The target is a ribosomal subunit interface protein from Cellvibrionaceae.

Target sequence: MQINLSGHHVEVTEALRQCVHAKLSKVFSHNPSLSSISVVLNVEPKQQSVEMITQFMGTQVAIRAVAQDLYEAIPSAAKKLEAALKHRKGQVKSHGNTRVSDNITDGLSVAANVSDEEVNNVA

Starting nanobody, numbered sequentially along the chain: QVQLQESGGGLVQAGGSLRLSCAASGRTFSVFAYGWFRQAPGKEREFVATIFASSGSTYYTDSVKGRFTISRDNAKNTVYLQMNSLKPDDTAVYYCAATSSDVKYFDISSGYDYWGQGTQVTVSS

Structure prediction before any mutation:
């Protein structure tokens, strides 16, 4: 797993780097198919923000978290990213929570499995 | 809350270049990302490129990498798509899009909240 971390108008200190790595380690452990996450730390006169971008299950996922300081924005961004990845899992048919695909326990919308002529979603 | 207006489309021969512009107005300070999409007759609208407003990071669909460049002029609130080495397959209506949401799938059209009316690009062989 890889974290590509950069700063925009801010020096990426070791403390910031450690905070990002600590918060994203859980995201990787819960989503082992992830290979990398790109993280940009932004500092502007009135606010600080974190952008996180990754590819997940056939789409590009981006999140932004804004706070008064980066140490608040980083945990918020990681939480938003995990929620976005969970939502994407729910969208992908048969992928909801399948860590083990040989157990066809699908956490996706079960109501959609009734005769839903589901022609392949044009993804 | 955000208004988008494309310009710069037209007719061009294969191998030629065009630069599309997208003027943004309204609450542009809240925009997370701008994107370009295109729709050819009889096809679904497809992702072309995205630029993130704060970081300037850019992403492209594979078929345009190395030929198209998305950029932004922050002072003018204008997003550009420089299209080089155009092919007949690039013929489409090109749409500028934007989102102010903090969480999006930016390579699909449902990831964007605001849209322009589109500009036609026609590449003759």
């Amino acid at each position: 797993m890889q974290i590509n971390l950069s700063g925009h108008h801010v020096e990426v200190t070791e403390a910031l780097r450690q905070c990002v790595h600590a918060k994203l380690s859980k995201v990787f452990s819960h989503n082992p198919s992830l290979s990398s996450i790109s993280v940009v730390l932004n500092v502007e006169p009135k606010q600080q923000s974190v952008e996180m971008i990754t590819q997940f299950m056939g789409t590009q996922v981006a999140i932004r978290a804004v706070a008064q300081d980066l140490y608040e924005a980083i945990p918020s961004a990681a939480k938003k990213l995990e929620a976005a990845l969970k939502h994407r899992k729910g969208q992908v048919k048969s992928h909801g929570n399948t860590r083990v695909s040989d157990n066809i326990t699908d956490g996706l919308s079960v109501a959609a499995n009734v005769s839903d002529e589901e022609v392949n979603n044009v993804a | 809350q955000v208004q988008l207006q494309e310009s710069g489309g037209g007719l061009v021969q294969a191998g030629g270049s065009l630069r599309l512009s997208c003027a943004a107005s309204g609450r542009t300070f809240s925009v997370f990302a701008y994107g370009w999409f295109r729709q050819a007759p009889g096809k679904e609208r497809e992702f072309v490129a995205t630029i993130f407003a704060s970081s300037g990071s850019t992403y492209y669909t594979d078929s345009v990498k190395g030929r198209f460049t998305i950029s932004r002029d922050n002072a003018k609130n204008t997003v550009y798509l420089q299209m080089n080495s155009l092919k007949p397959d690039d013929t489409a209506v090109y749409y500028c899009a934007a989102t102010s949401s903090d969480v999006k799938y930016f390579d699909i059209s449902s990831g964007y909240d605001y849209w322009g009316q589109g500009t036609q690009v026609t590449v003759s062989s």

Every structure and outcome here reflects how a predictive model sees the interface, and none is a laboratory measurement.

## Variant 1

What happens when the binder's phenylalanine 106 is mutated to tyrosine?

The calculation strongly disfavors it. In the parent, this CDR3 ring lies against target Ile53, Gln60, Val61 and Ala62, but the variant has no reliable pose. The added hydroxyl may be hard to accommodate on that largely nonpolar patch.

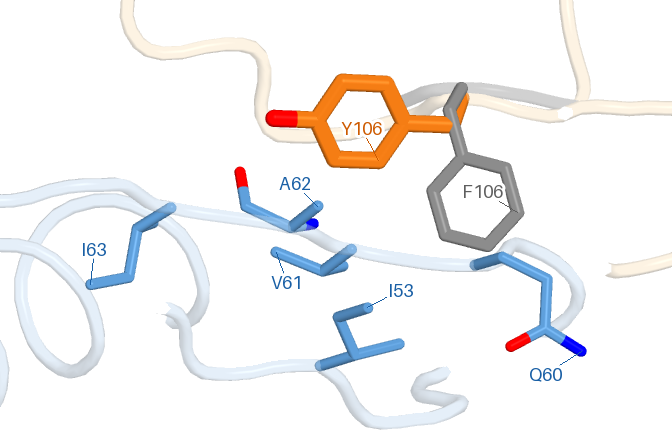
Phenylalanine 106 to tyrosine beside target Ile53, Gln60 and Ala62, with the old side chain gray, the new one orange and target residues blue. The close-ups each come from a single predicted structure, whose polar contacts are dashed; the text counts only contacts that most of the models share.

## Variant 2

How does the binder fare with serine 54 to threonine, phenylalanine 106 to isoleucine and aspartate 107 to asparagine?

The combination is predicted to improve binding and becomes the parent. In CDR2, Thr54 keeps a backbone hydrogen bond to target His8 and, with its extra methyl group, reaches target Asn42 and Glu44. In CDR3, Ile106 gives up target Val61 and Ala62 but retains Ile53 and Gln60, while Asn107 trades a hydrogen bond to target Thr59 for packing. No single mutation can be credited.

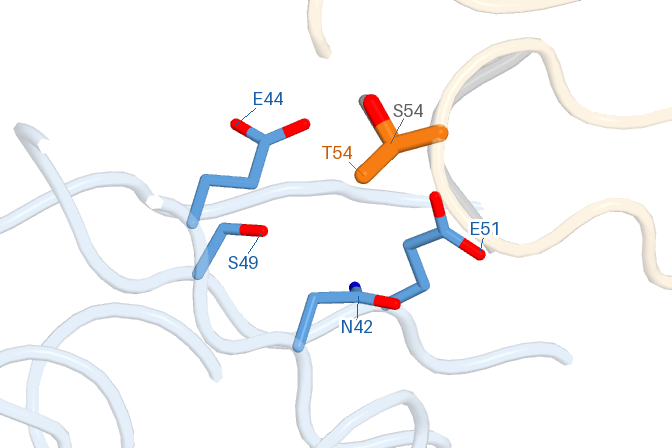
Serine 54 to threonine near target Asn42 and Glu44.

## Variant 3

What does threonine 54 to tyrosine do?

It is expected to make a much weaker binder. The ring only grazes target His8 and Asn42, where threonine made firm contacts, and binder Ser30 loses its backbone hydrogen bond to target Arg64. Tyrosine is probably too bulky here and pushes the binder out of place.

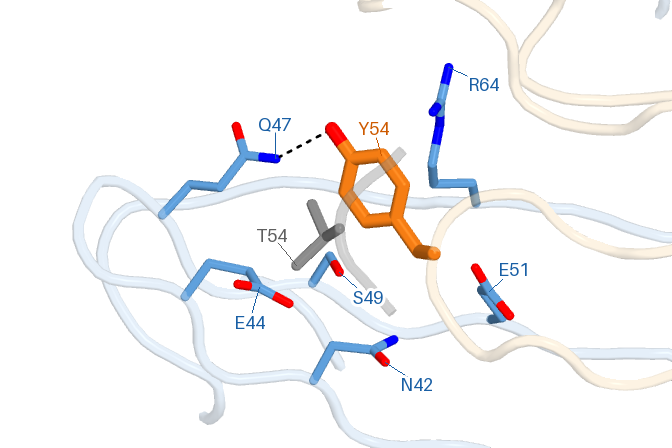
Threonine 54 to tyrosine near target Asn42, Glu51 and Arg64.

## Variant 4

What about threonine 54 to serine, serine 100 to asparagine and isoleucine 106 to proline?

This variant is heavily disfavored by the calculation. Ser54 no longer rests on target Asn42 and Glu44, and Asn100 in CDR3 drops a backbone hydrogen bond to target Arg64. Pro106 loses target Ile53 and the backbone pairing with Gln60, plausibly because proline has no amide hydrogen to donate.

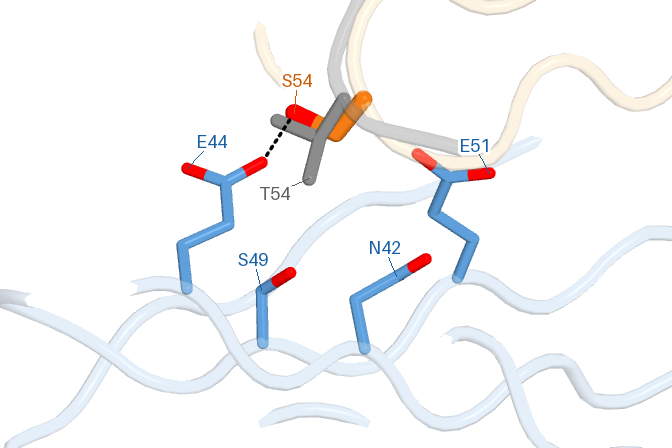
Threonine 54 to serine beside target Asn42 and Glu44.

## Variant 5

What follows from phenylalanine 32 to isoleucine, valine 103 to leucine and tyrosine 105 to phenylalanine?

Binding is predicted to be severely impaired, and no dependable complex emerges. The mutations remove a CDR1 ring that covers target Glu51 and Ala62 through Arg64, enlarge the side chain on target Ile63, and delete the hydroxyl from a residue that hydrogen bonds to target His87 and Gln91. Any of these could contribute.

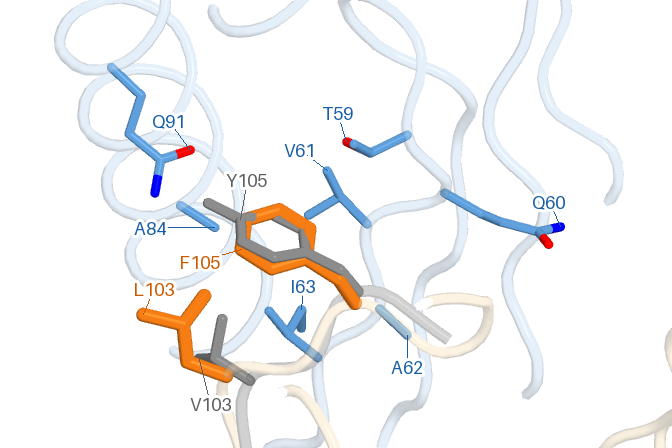
Tyrosine 105 to phenylalanine and valine 103 to leucine near target Val61, Ile63 and Gln91.

## Variant 6

How does phenylalanine 52 to leucine compare with the parent?

It is expected to be a weaker binder. This CDR2 residue still meets target Glu51 and Ile53 but no longer reaches Ala62. Binder Val31 gains a backbone hydrogen bond to target Arg64, which apparently cannot make up for the ring's broader surface.

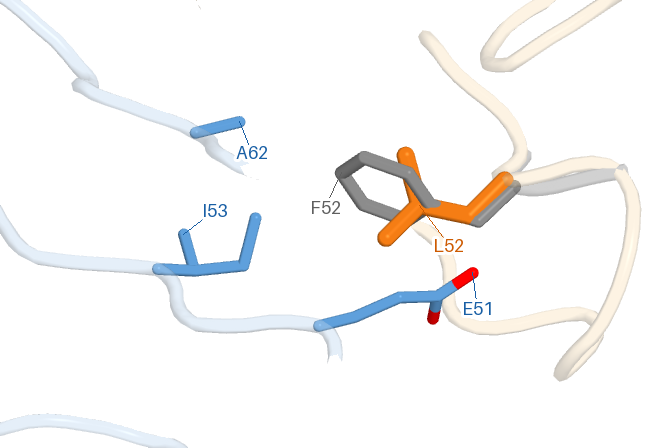
Phenylalanine 52 to leucine beside target Glu51, Ile53 and Ala62.

## Variant 7

What does valine 103 to leucine do alone?

The calculation disfavors it by a wide margin. Either side chain rests on target Ile63, so the contacts do not explain the result. The pose does move, which may mean that the longer leucine fits awkwardly in this stretch of CDR3.

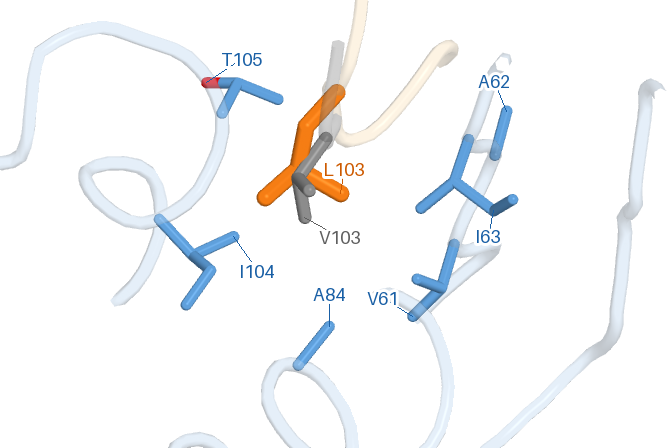
Valine 103 to leucine near target Val61, Ile63 and Ala84.

## Variant 8

And phenylalanine 32 to serine?

This mutation is predicted to impair binding greatly, leaving the binder without a convincing placement. A small polar side chain presumably cannot replace the ring's packing across target Glu51, Ala62, Ile63 and Arg64.

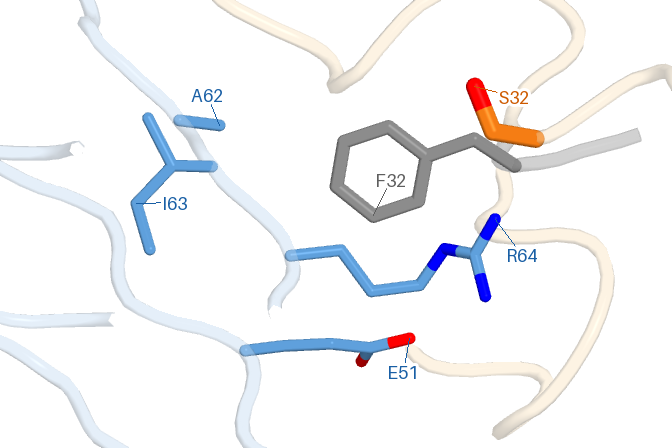
Phenylalanine 32 to serine beside target Glu51, Ala62, Ile63 and Arg64.

## Variant 9

What comes of phenylalanine 52 to tyrosine, aspartate 102 to asparagine and lysine 104 to leucine?

The calculation favors the set, which is carried forward as the parent. Tyr52 adds packing and a hydrogen bond to target Gln60. Neutral Asn102 gives up salt bridges to target Arg64 and Lys80, but hydrogen bonds to Arg64 and keeps its backbone pairing there. Leu104, like lysine, pairs with the backbone of target Ala62.

As the pose adjusts, binder Val31 gains a backbone hydrogen bond to target Arg64, and binder Tyr105 exchanges its bond to target Gln91 for one to the Ala84 backbone. This variant alone cannot show which mutation helps.

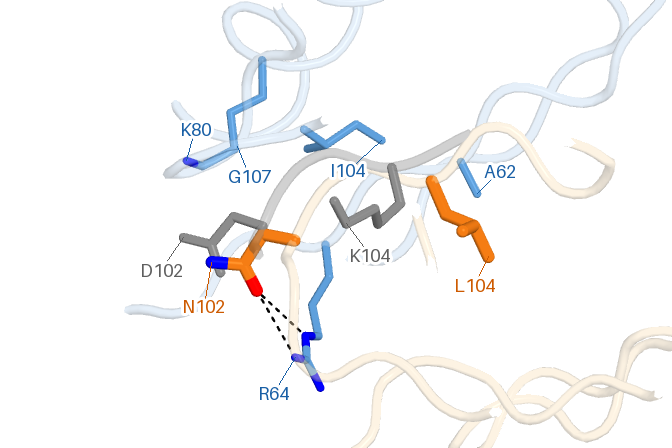
Aspartate 102 to asparagine and lysine 104 to leucine near target Ala62, Arg64 and Lys80.

## Variant 10

What is the effect of serine 30 to arginine?

Predicted binding is essentially unchanged, and the parent stays. This CDR1 position bonds to target Arg64 through its backbone, which arginine can offer as well as serine.

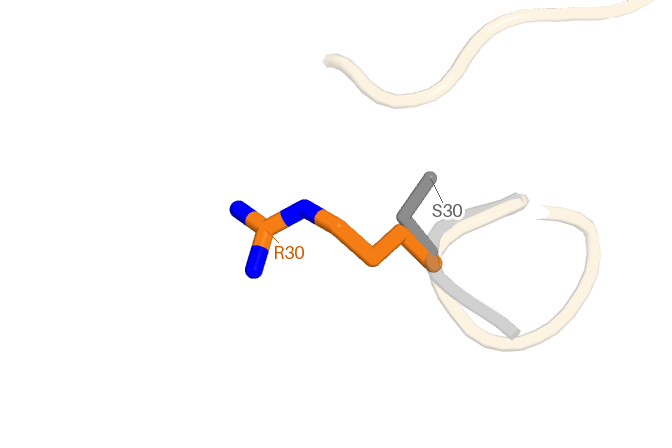
Serine 30 to arginine, with no target residue close enough to draw.

## Variant 11

How do valine 31 to glutamate, phenylalanine 32 to tyrosine and serine 55 to lysine play out?

A far weaker binder is expected. CDR1 lets go: Glu31 and Tyr32 make no lasting contact, and Ser30 loses its bond to target Arg64. In CDR2, Lys55 lies against target His8 and Val40 but lacks serine's hydrogen bond to target Glu51, despite its complementary charge. The loss of CDR1 contacts is a likely cause, though the mutations cannot be separated.

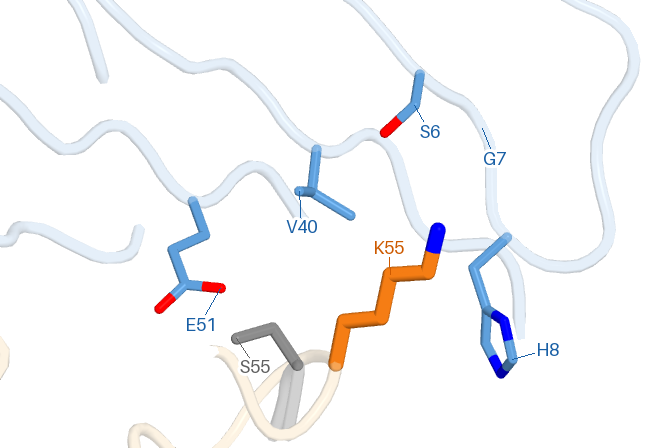
Serine 55 to lysine near target His8, Val40 and Glu51.

## Variant 12

What happens with tyrosine 52 to aspartate, valine 103 to histidine and glycine 111 to asparagine?

The calculation sharply disfavors them and finds no trustworthy pose. Asp52 would put a negative charge near target Glu51, and His103 a larger, polar ring against target Ile63, so both are plausible causes. Binder Gly111, in CDR3, has no steady contact to lose.

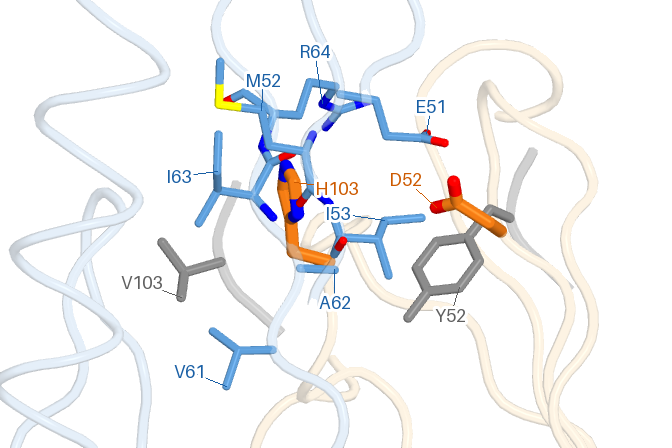
Valine 103 to histidine and tyrosine 52 to aspartate near target Glu51, Ile53 and Ile63.

## Variant 13

What about tyrosine 52 to asparagine, asparagine 102 to phenylalanine and isoleucine 108 to asparagine?

Together they are predicted to impair binding severely, and the complex cannot be modelled with confidence. Position 52 loses the ring that covers target Ile53 and Ala62, and the Phe102 side chain cannot replace asparagine's hydrogen bond to target Arg64. Binder Ile108 only brushes target Arg88 in the parent, so its part is unclear.

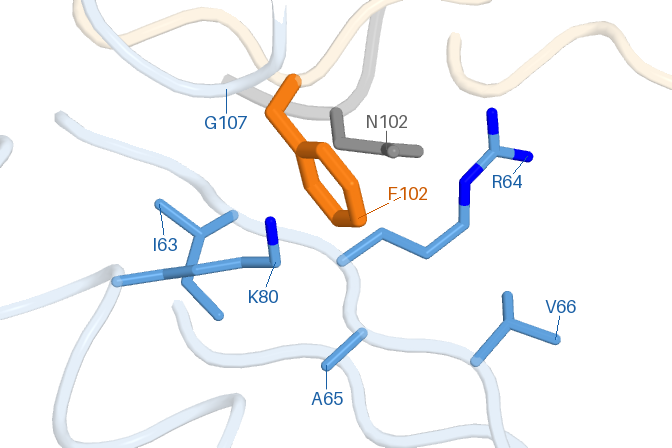
Asparagine 102 to phenylalanine near target Arg64, Val66 and Lys80.

## Variant 14

What does the reversal of tyrosine 52 to phenylalanine do?

It is expected to give a stronger binder, which becomes the parent. Phe52 keeps target Ile53 and Ala62 while releasing Glu51 and Gln60. Binder Tyr59 now settles on target Ile53, and binder Asn107 bonds to the backbone of target Gly58.

The hydroxyl's bond to Gln60 thus seems worth less than the fit possible without it. The result also suggests that the gain in variant 9 comes from position 102, position 104 or both.

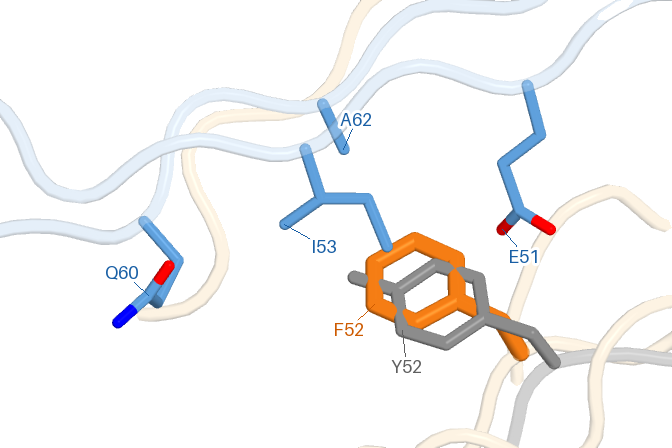
Tyrosine 52 to phenylalanine beside target Ile53, Gln60 and Ala62.

## Variant 15

How does the binder respond to valine 31 to glutamate, serine 55 to proline and leucine 104 to methionine?

The variant is strongly disfavored by the calculation, and its pose is uncertain. Proline cannot supply serine's hydrogen bond to target Glu51 and may distort CDR2. The parent's Val31 and Leu104 engage the target through their backbones, so the contacts say little about those two mutations.

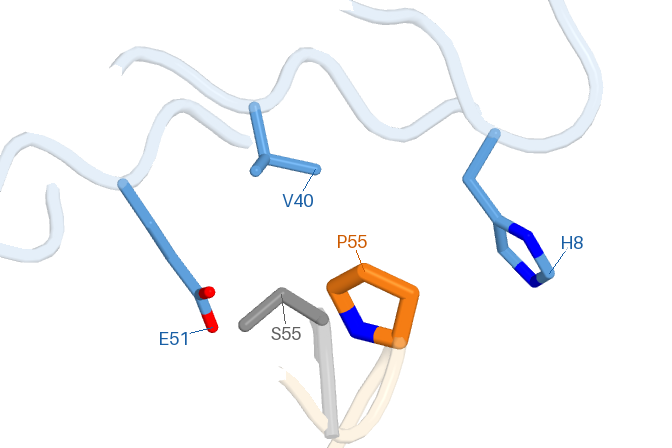
Serine 55 to proline near target His8, Val40 and Glu51.

## Variant 16

What follows from tyrosine 105 to alanine?

The mutation is predicted to impair binding. Tyrosine spans from target strand residues Thr59 and Val61 to helix residues Ala84 and Arg88, whereas alanine merely skims target Gln60. Binder Asn107 also loses its bonds to target Gly58 and Thr59. New packing by binder Ile106 and Ile108 may soften the loss.

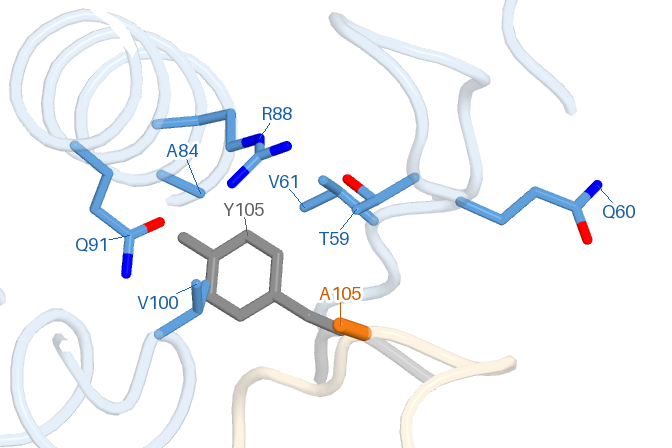
Tyrosine 105 to alanine near target Thr59, Val61, Ala84 and Arg88.

## Variant 17

What comes of phenylalanine 32 to valine, valine 103 to leucine and glycine 111 to lysine?

This is expected to be a much weaker binder. Val32 retains only target Arg64, to which binder Ser30 and Val31 both lose their bonds. Leu103 makes only glancing contacts around target Ile63, and Lys111 finds no steady partner. The outcome fits the earlier single mutations at positions 32 and 103.

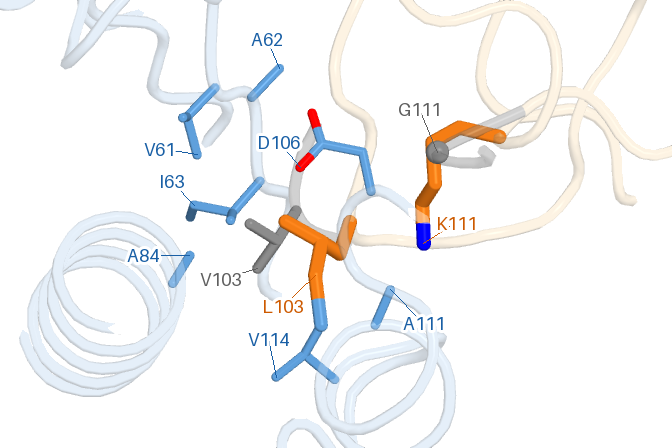
Valine 103 to leucine and glycine 111 to lysine, with target Val61, Ile63 and Ala84.

## Variant 18

How does serine 30 to aspartate fare?

The calculation has no clear preference, so the parent is kept. The backbone hydrogen bond to target Arg64 persists. With either charge tolerated here, the side chain appears to matter little.

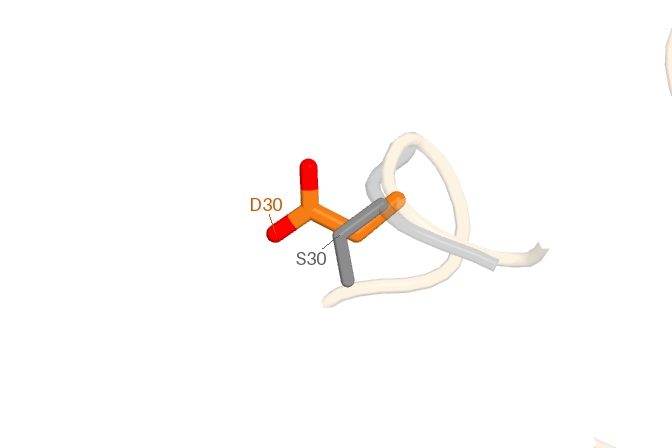
Serine 30 to aspartate, with no target residue near enough to show.

## The resulting design

Variant 14 is the best overall and is predicted to bind far better than the starting nanobody. It carries serine 54 to threonine, aspartate 102 to asparagine, lysine 104 to leucine, phenylalanine 106 to isoleucine and aspartate 107 to asparagine.

Its sequence: QVQLQESGGGLVQAGGSLRLSCAASGRTFSVFAYGWFRQAPGKEREFVATIFATSGSTYYTDSVKGRFTISRDNAKNTVYLQMNSLKPDDTAVYYCAATSSNVLYINISSGYDYWGQGTQVTVSS

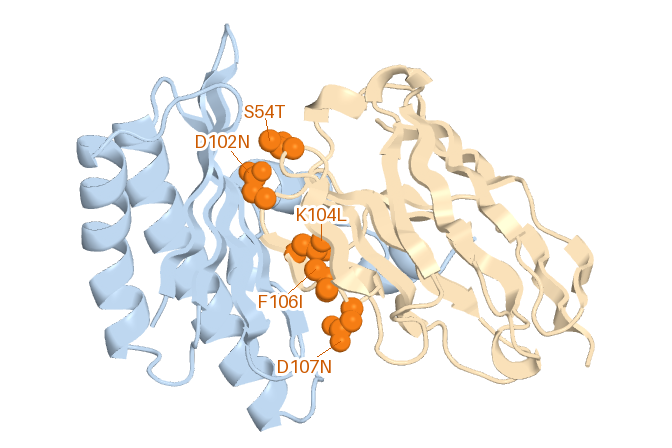
The whole final complex, with the target pale blue, the binder pale orange and side chains that differ from the start as orange spheres.

## What does this target want from a binder?

The predictions favor a CDR3 whose backbone at positions 102, 104 and 106 pairs with the target strand at Arg64, Ala62 and Gln60. Around that pairing they favor closely fitted side chains: phenylalanine at binder positions 32 and 52, compact valine at 103 against target Ile63, and tyrosine at 105 reaching to the target helix. Small hydroxyl-bearing residues suit binder positions 54 and 55. The binder's Thr54, Asn102, Leu104, Ile106 and Asn107 are favored in combination, with none tested alone, while position 30 tolerates either charge.

The clearest things to avoid in the binder are serine at 32, leucine at 52 or 103, alanine at 105, and tyrosine at 54 or 106. Proline at 55 or 106 also looks risky, though it appears only alongside other mutations. Even one added hydroxyl or methylene can greatly weaken predicted binding, so exact fit seems to count for more than chemical resemblance.